Designing a Minibinder Against a Myxococcus DUF4215 Protein

A tryptophan on one strand of the target, surrounded by binder side chains, was the most distinctive residue of this site. The target was a DUF4215 domain-containing protein from an unclassified Myxococcus, possibly a single domain of it, and the binder was an 85-residue minibinder. Every structure and binding change described here was predicted by computation, and none was checked by measurement.

Target sequence: MDTEEQCDDGNLISGDGCGASCQVEPGYTCSGTQPSVCTDVNESGAYTCVAGACQSPTVQCGSQCVDVSSDASNCGACGNVCDAGQTCLESACVADGIKLQIATSWARAGDGDLVVRTPSGKLIHGGNRGPGIETDYGALDRIASAGWGPERVIWNAGAPPPAGQYDVCFKAAGFSPPPSAENPVSYTVTVRWLGRPDLIVWSAATSADLGAECSPEHPTHVVSFTYPGGP

Starting binder sequence: MKKKKLKIEGLNIILEQIGEEQFILTIDYKGKKVKFAKIAEKDPNIPNYVAPMNYEYFKIVKNDPELQEKVLKILLRLKKERISQ

Co-folded model of the target and the binder:
């Protein structure tokens, strides 16, 4: 089914980076001077932006106007796709500044707490948020005590995460009614690092917990993973 | 946008915005409407956050690896196209 709202209907080829001469509305417009093409066509068809129609700072790549200074699929030049784990900054593919991310979110309004145990045994949680040596420079940089979360621990490129095994725990710290086998709290843990697909762990908490302990044997343990280290 | 209907991965999807960063993502999967709490994240390098909205939806997704893979692909496509992030 199509969506439609503004100017895109799912099928619309938008030169969304095109400037005014390829205005679409859905439906229409145009102008251009030089080409113009406004056909309107777009309700039915694709637009093509010719080179004189792209609004600076964008340039034409195929049928789209793109900002090569920041587009990871056309970084610095049309067709230049950044490698996984890179982003486009100032027309060059550069390493992503975030090396490892662990996050949780949940779907009953309440207070879920993320606890991460690092390979050296440090615990990152709301009472020890980092970054600093006490968290192996990981940072719990987003917390939530209500709503659907999220909570997130990250490592930036200036403080690379240590190699080794990480353990992740979810504490259902403040839900009403408390989680139980009959009314659990559904939540996810997402892990992301350079060079692999995101991992989503689908889980549910069946009891409350308020502690900050986290190990593979703890009942609140969700997942362990090994971070290989690296540049 | 309050509510947007999409087709991604061959599935009919509804996104309904209920707060500044909060959405209900509904996926019509094999005749069932499975709903997720989704929280947007504007940084393109940080994944969007999702959780099944109740235990019945959790059981459907937990027990279906194909649906799990499609959810991941749907989230990636929404982020790439800057929808609900």

In the starting model, that tryptophan, Trp202, lay against binder Phe36, Val50, Pro52, Phe58 and several other helical residues. A second target tryptophan, Trp148, met a group including binder Ala37, Ile39 and Met53, while target Arg142, Arg152 and Arg192 faced the binder's loops. Each design was made from, and compared with, the best so far, called the reference. Below, all edits and residue numbers up to 85 belong to the binder, and higher numbers to the target.

1. Taken as a pair, K38E and N45Y appeared neutral for predicted binding. Position 38 only grazed target Trp148, whichever charge it carried. In the loop, Asn45 had made backbone hydrogen bonds to Gln101 and Arg192, whereas Tyr45 rested against Val94. The new packing may have offset the lost bonds. The starting binder remained the reference.

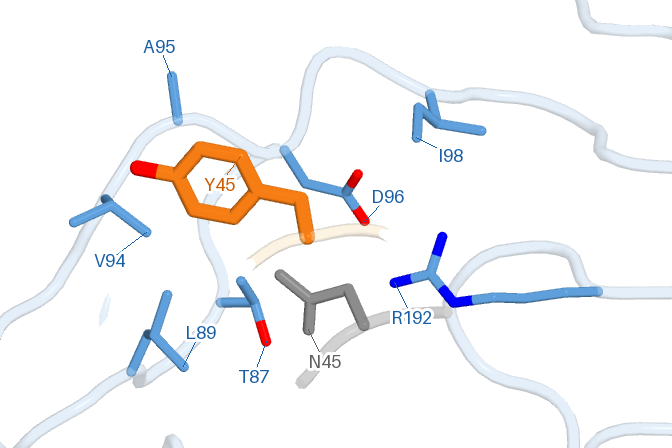
N45Y is shown with the old side chain in gray, the new one in orange, and target residues including Val94, Ile98 and Arg192 in blue. Here and below, any dashes link polar atoms that lie close in one sampled model; a bond that most other predictions lack is treated as absent in the text.

2. When K5L and E21I were applied, predicted binding went down. Position 5, on the first strand, had no lasting target contact in either form. Isoleucine at loop position 21 could not keep the glutamate's salt bridge to target Arg142, and the binder shifted, breaking the links from Glu41 and Tyr49 to Arg152. Poorer pairing with the arginines was a plausible cause, and neither edit was kept.

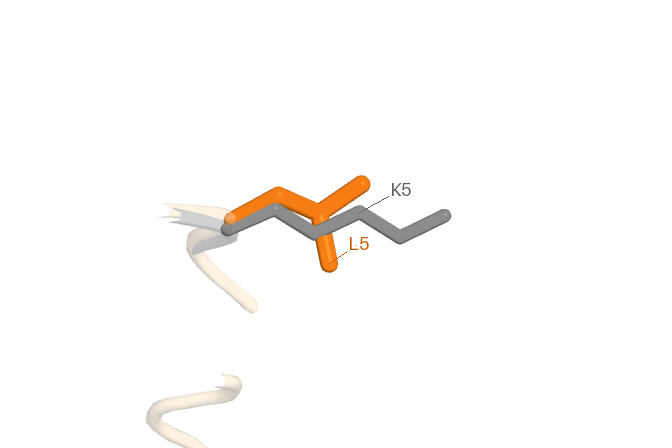
K5L is shown with the old binder laid onto the new pose and no target residue near enough to draw.

3. Put simply, L6D and I24M made the modelled binder stick less tightly. Both were strand positions: 6 made no steady contact, and 24 lost a glancing one with target Trp148. Binder Ile46 also came away from Ile98 and Gln101. These small changes explained little, though replacing leucine with a charged residue may have unsettled the binder's fold. The reference stood.

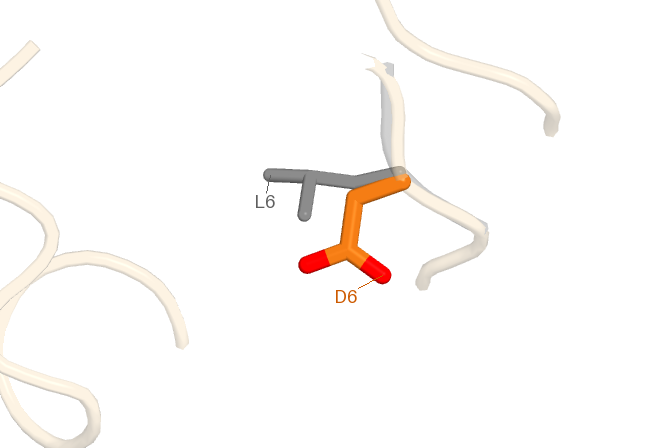
L6D is shown with the old binder overlaid on the new pose, with no target residue in drawing range.

4. Provided N45E and F58L were present, the binder's predicted hold tightened. Glu45 kept the loop's backbone hydrogen bond to target Arg192 but lost the one to Gln101. On the first helix, Leu58 covered Trp202, Ser203 and Ala204, as phenylalanine had. Binder Ala51 now reached Tyr187 and the Pro52 backbone bonded to Ser186, although Ile46 and Pro47 lost some packing. The smaller leucine may have let that strand settle, or the added negative charge may have suited the arginines. Both edits were carried into the new reference.

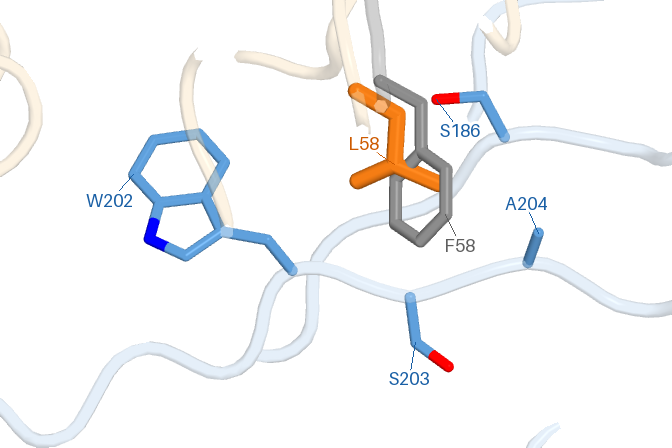
F58L is shown beside target Ser186, Trp202, Ser203 and Ala204.

5. With F36L and P47E in place, predicted binding was far weaker than for the reference. Phe36, on the fourth strand, had rested on target Trp202, and loop residue Pro47 on Arg192. No reliable bound arrangement emerged, so new contacts could not be read. Losing either an aromatic partner for the tryptophan or proline's rigidity could have been responsible. Both edits were dropped.

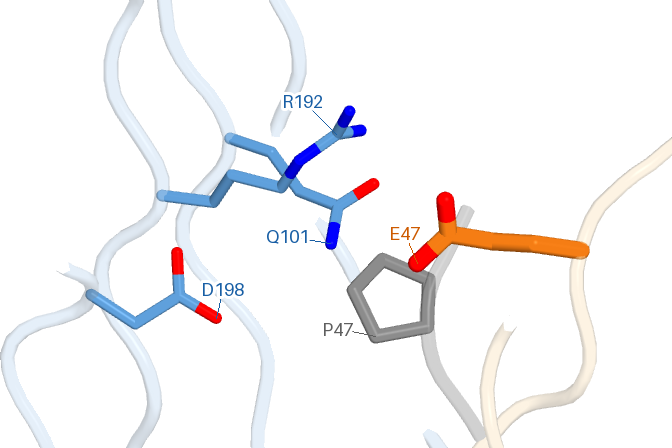
P47E is laid onto the earlier pose, near target Gln101, Arg192 and Asp198.

6. Taken together, V50P and Q68V appeared to disfavor modelled binding strongly. Val50, on the fifth strand, had made backbone hydrogen bonds to target Ser105 and Thr188 and leaned on Trp202. Proline, which has no backbone NH to donate, bonded to Thr188 and Trp202 in a shifted pose. Helical position 68 still touched Trp202, but Phe36 left it and Glu41 lost its salt bridges. Disturbed strand pairing was a likely explanation, and the design was discarded.

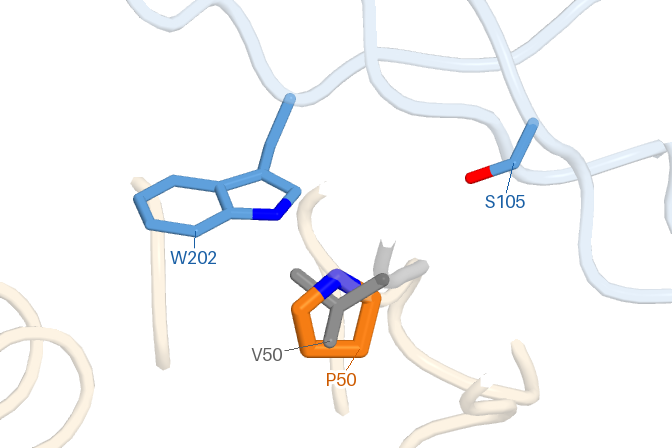
V50P is shown with target Ser105 and Trp202.

7. When F36A and L58F were applied, predicted binding fell sharply. Phe36 and Leu58 had both contacted target Trp202, and the edited binder could not be placed with confidence. Because the starting binder had accommodated Phe58, suspicion fell on removal of the ring at 36, although that edit was never tested alone. The reference was retained.

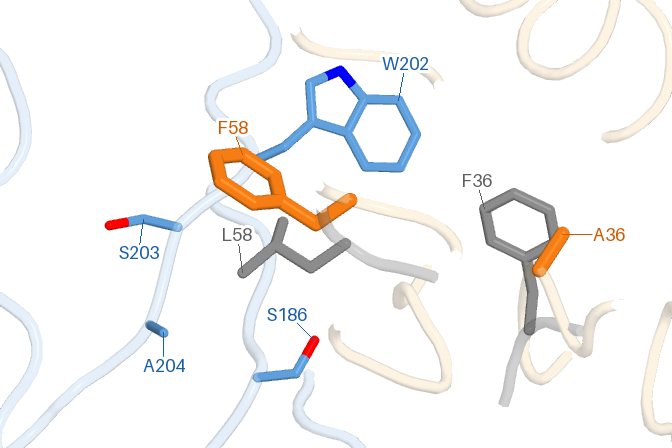
L58F and F36A are laid onto the earlier pose, beside target Ser186, Trp202, Ser203 and Ala204.

8. Put simply, Y49F and K62Y were predicted to make the binder stick much less tightly. On the fifth strand, Phe49 still lay against target Ala103 and Pro150 and also reached Ser105, but it lacked tyrosine's hydroxyl and the hydrogen bond to Arg152. Helical position 62 only brushed Trp202 before and after. The lost bond may have contributed, but hardly explained so large a drop. Neither edit was kept.

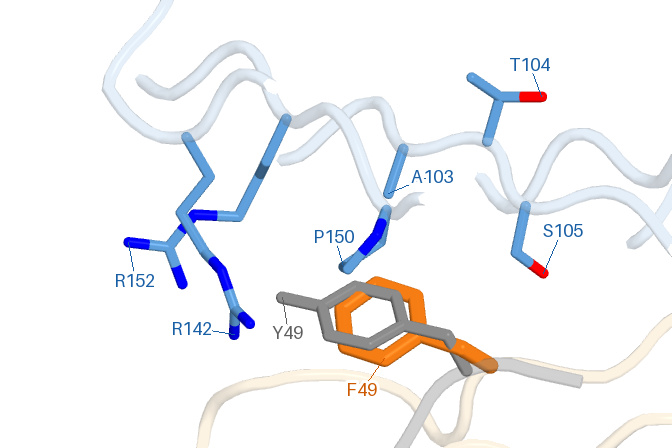
Y49F is shown among target residues including Ala103, Ser105, Pro150 and Arg152.

9. Once I39W and I46K were present, the computed hold loosened greatly. Strand residue Ile39 had touched target Trp148, and loop residue Ile46 had touched Ile98; the new design had no dependable pose. Tryptophan may have been too bulky at 39, and lysine may have been repelled by the nearby target arginines. The reference was unchanged.

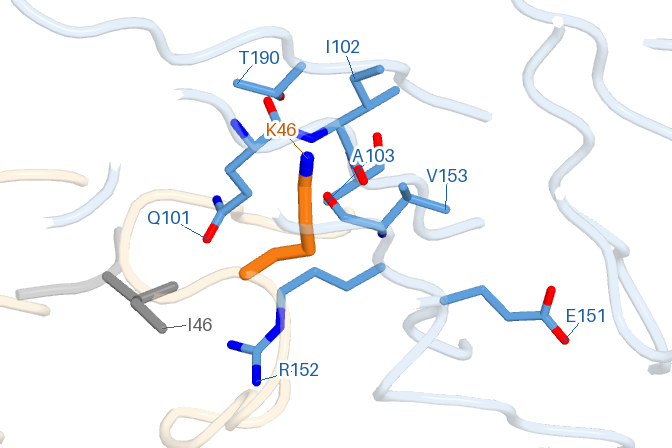
I46K is laid onto the earlier pose, near target residues including Gln101, Glu151 and Arg152.

10. With I46W and V71A in place, predicted binding was much weaker than for the reference. Trp46 found no replacement for isoleucine's contact with target Ile98, and Ala71, on the second helix, lost valine's faint touch on Trp202. As the binder shifted, Glu45 gained a salt bridge to Arg192, but Glu41 and Tyr49 lost their links to Arg152. The large ring may have fitted the loop poorly. Both edits were set aside.

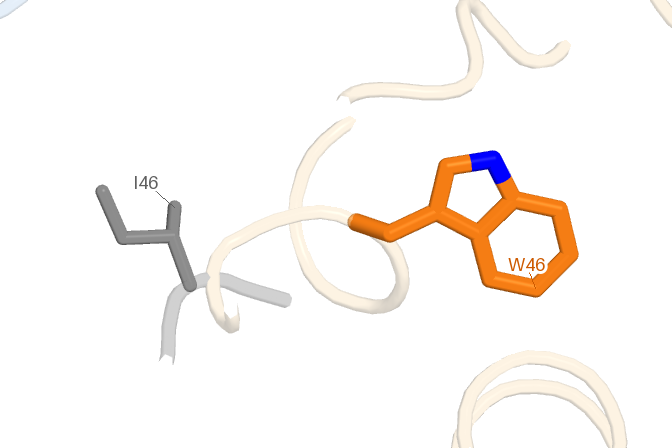
I46W is shown with the old binder laid onto the new pose and no target residue close enough to include.

11. Taken as a pair, K38V and L58D appeared to leave predicted binding about the same. Position 38 again only skimmed target Trp148. Asp58 gave up leucine's packing on Trp202, Ser203 and Ala204, but touched and hydrogen-bonded to Ser186. Elsewhere, the loop gained backbone bonds to Gln101 and Arg192, while Val50 lost its bond to Ser105 and Glu41 its bridge to Arg152. Gains and losses seemed to cancel, and the reference stayed.

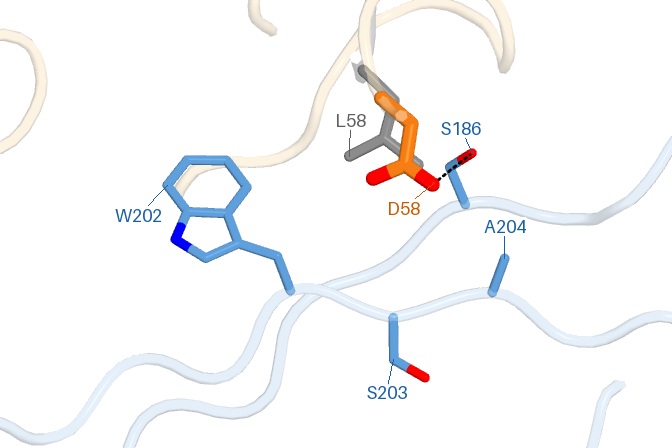
L58D is shown with target Ser186, Trp202, Ser203 and Ala204.

12. When F23I and P52R were applied, predicted binding dropped steeply. Phe23, on the third strand, had scarcely reached target Trp148, whereas Pro52, on the fifth, had sat against Trp202 with its backbone bonded to Ser186. No trustworthy complex resulted. A long, charged arginine may not have suited proline's place, or Phe23 may have supported the fold. The design was not carried forward.

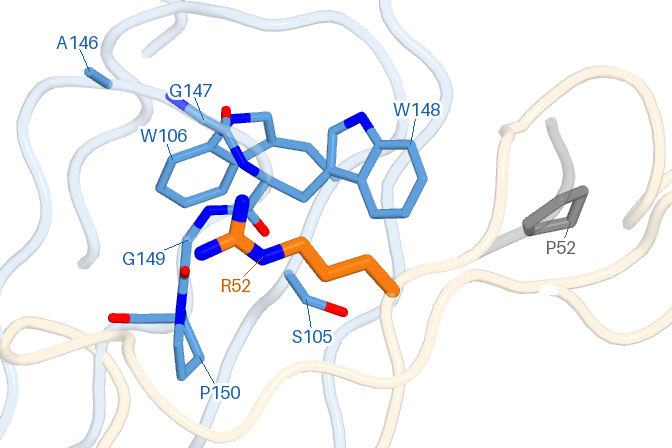
P52R is laid onto the earlier pose, near target residues including Ser105, Trp106 and Trp148.

13. Put simply, I39V and I46E made the modelled binder stick more tightly. Val39 kept the contact with target Trp148 and added Pro150. Position 46 left Ile98, and its glutamate formed a salt bridge with Arg142, lay along Arg152 and made a backbone hydrogen bond to Arg192. An acid plausibly suited this basic patch, although the two edits were not separated. The gain came despite the loss of Glu41's salt bridges and the bond from Tyr49 to Arg152, suggesting that these were replaceable. This design became the reference.

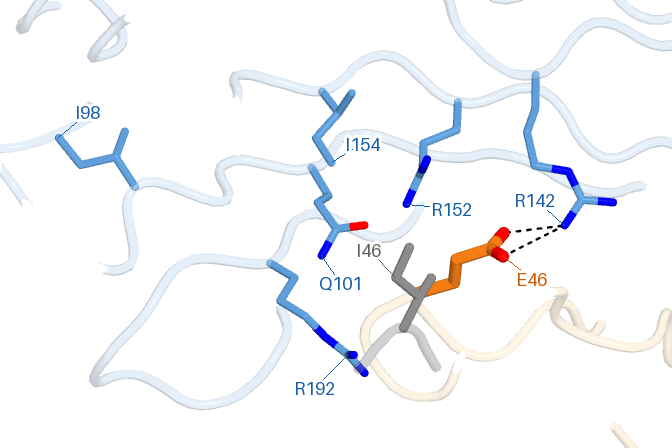
I46E is shown among target residues including Ile98, Arg142, Arg152 and Arg192.

14. Once E45D and P52T were present, the predicted hold loosened markedly. Glu45 had made backbone bonds to target Gln101 and Arg192, and Pro52 had engaged Ser186 and Trp202. The new pose was too uncertain to interpret. This second poor result on replacing Pro52 hinted that its rigid ring mattered, though the shorter acid at 45 could also have contributed. Neither edit was kept.

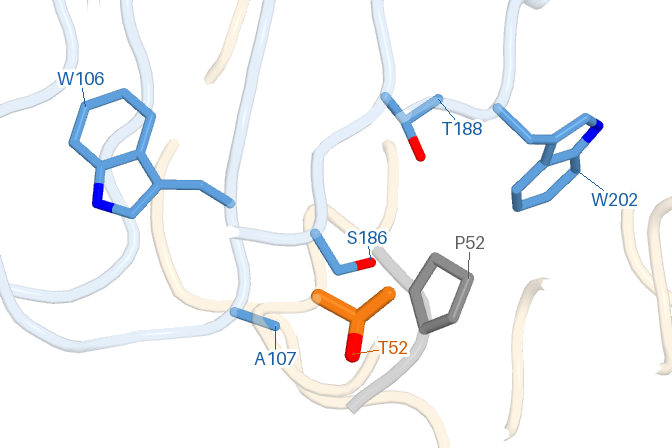
P52T is laid onto the earlier pose, beside target residues including Trp106, Ser186 and Trp202.

15. With A37I and E46D in place, computed binding was far weaker than for the reference. On the fourth strand, Ile37 met target Ala107 and Trp148 as alanine had, but binder Met53 lost its contact with Trp148. Asp46 formed salt bridges with both Arg142 and Arg152, yet lacked glutamate's packing on Arg152 and backbone bond to Arg192. Crowding at 37 or shorter reach at 46 may have outweighed the extra charge pairing. The reference stood.

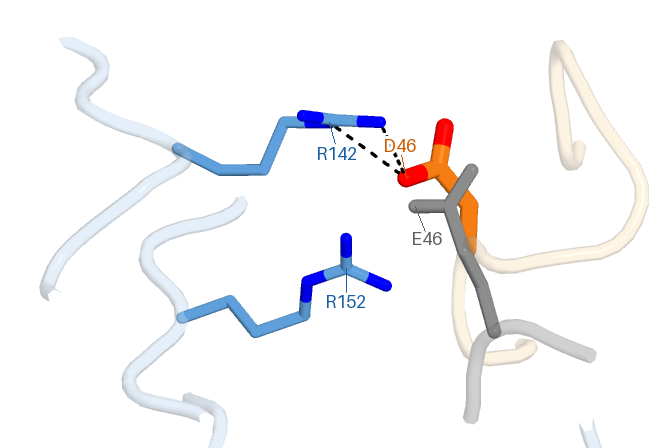
E46D is shown with target Arg142 and Arg152, the old binder laid onto the new pose.

16. Taken together, E45L and L58N appeared to disfavor predicted binding heavily. The edits removed an acid from the loop that bonded to target Gln101 and Arg192, and put a polar amide where leucine had covered Trp202, Ser203 and Ala204. Without a credible pose, the cause remained open, especially as Tyr45 and Asp58 had been tolerated earlier. Both edits were dropped.

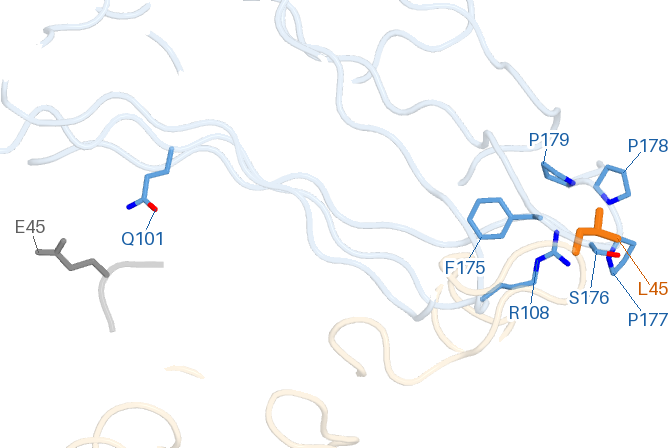
E45L is laid onto the earlier pose, with target residues including Gln101, Arg108 and Phe175.

17. When L58N and V61I were applied, predicted binding went far down. Both lay on the first helix. Asn58 touched target Ser203 and bonded to its backbone but lost Trp202 and Ala204, while Ile61 stayed on Trp202. Polarity alone was an unlikely explanation, since Asp58 had been tolerated, perhaps through its bond to Ser186. Asparagine lacked that bond, and extra bulk at 61 may also have hurt. The reference was retained.

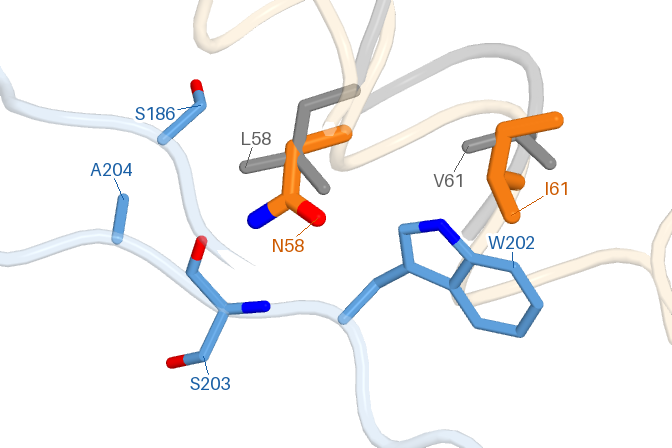
L58N and V61I are shown beside target Ser186, Trp202, Ser203 and Ala204.

18. Put simply, K38R and E46D were predicted to make the binder stick far less tightly. Lys38 had only grazed target Trp148, whereas Glu46 had engaged Arg142, Arg152 and Arg192. The design could not be reliably positioned. Position 38 had accepted other changes and both designs with Asp46 fared badly, so shortening the acid was the likelier cause. Neither edit was kept.

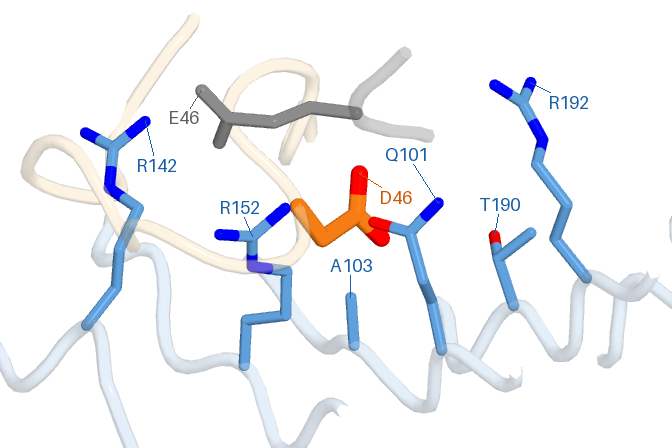
E46D is laid onto the earlier pose, near target residues including Arg142, Arg152 and Arg192.

The best design overall was design 13, which carried I39V, N45E, I46E and F58L. Its predicted binding was far better than that of the starting binder, and its interface was modelled with confidence.

Final binder sequence: MKKKKLKIEGLNIILEQIGEEQFILTIDYKGKKVKFAKVAEKDPEEPNYVAPMNYEYLKIVKNDPELQEKVLKILLRLKKERISQ

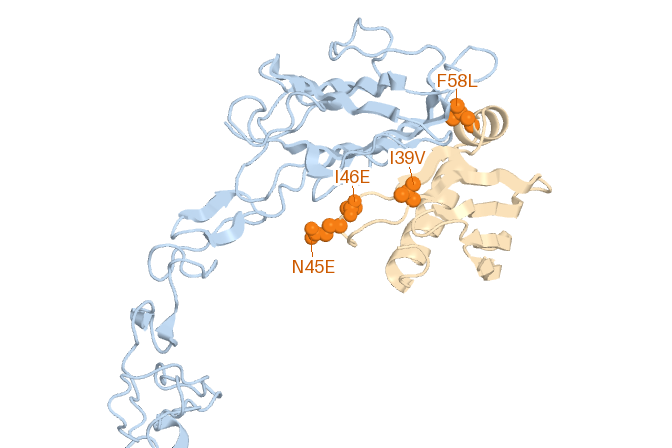
The whole final complex is shown with the target in pale blue, the binder in pale orange, and the side chains of I39V, N45E, I46E and F58L as orange spheres.

The predictions favored a binder that covered both target tryptophans with largely nonpolar side chains and offered acids to the arginines, although paired edits left each position's preference an inference. Around target Trp202, they favored aromatic Phe36, rigid Pro52 and aliphatic Val50, Leu58 and Val61. Around Trp148, they favored small Ala37 and Val39, supported by Ile18 and Met53, while position 38 seemed permissive. The fifth strand supplied Tyr49 and backbone hydrogen bonds to target Ser105, Ser186 and Thr188. Facing the arginines, glutamates at 45 and 46 did best, with length apparently mattering alongside charge at 46.

The predictions argued against shrinking Phe36, replacing Pro52 or Tyr49, placing proline at 50 or asparagine at 58, adding bulk at 37 or 39, and using a basic, bulky or shorter acidic residue at 46.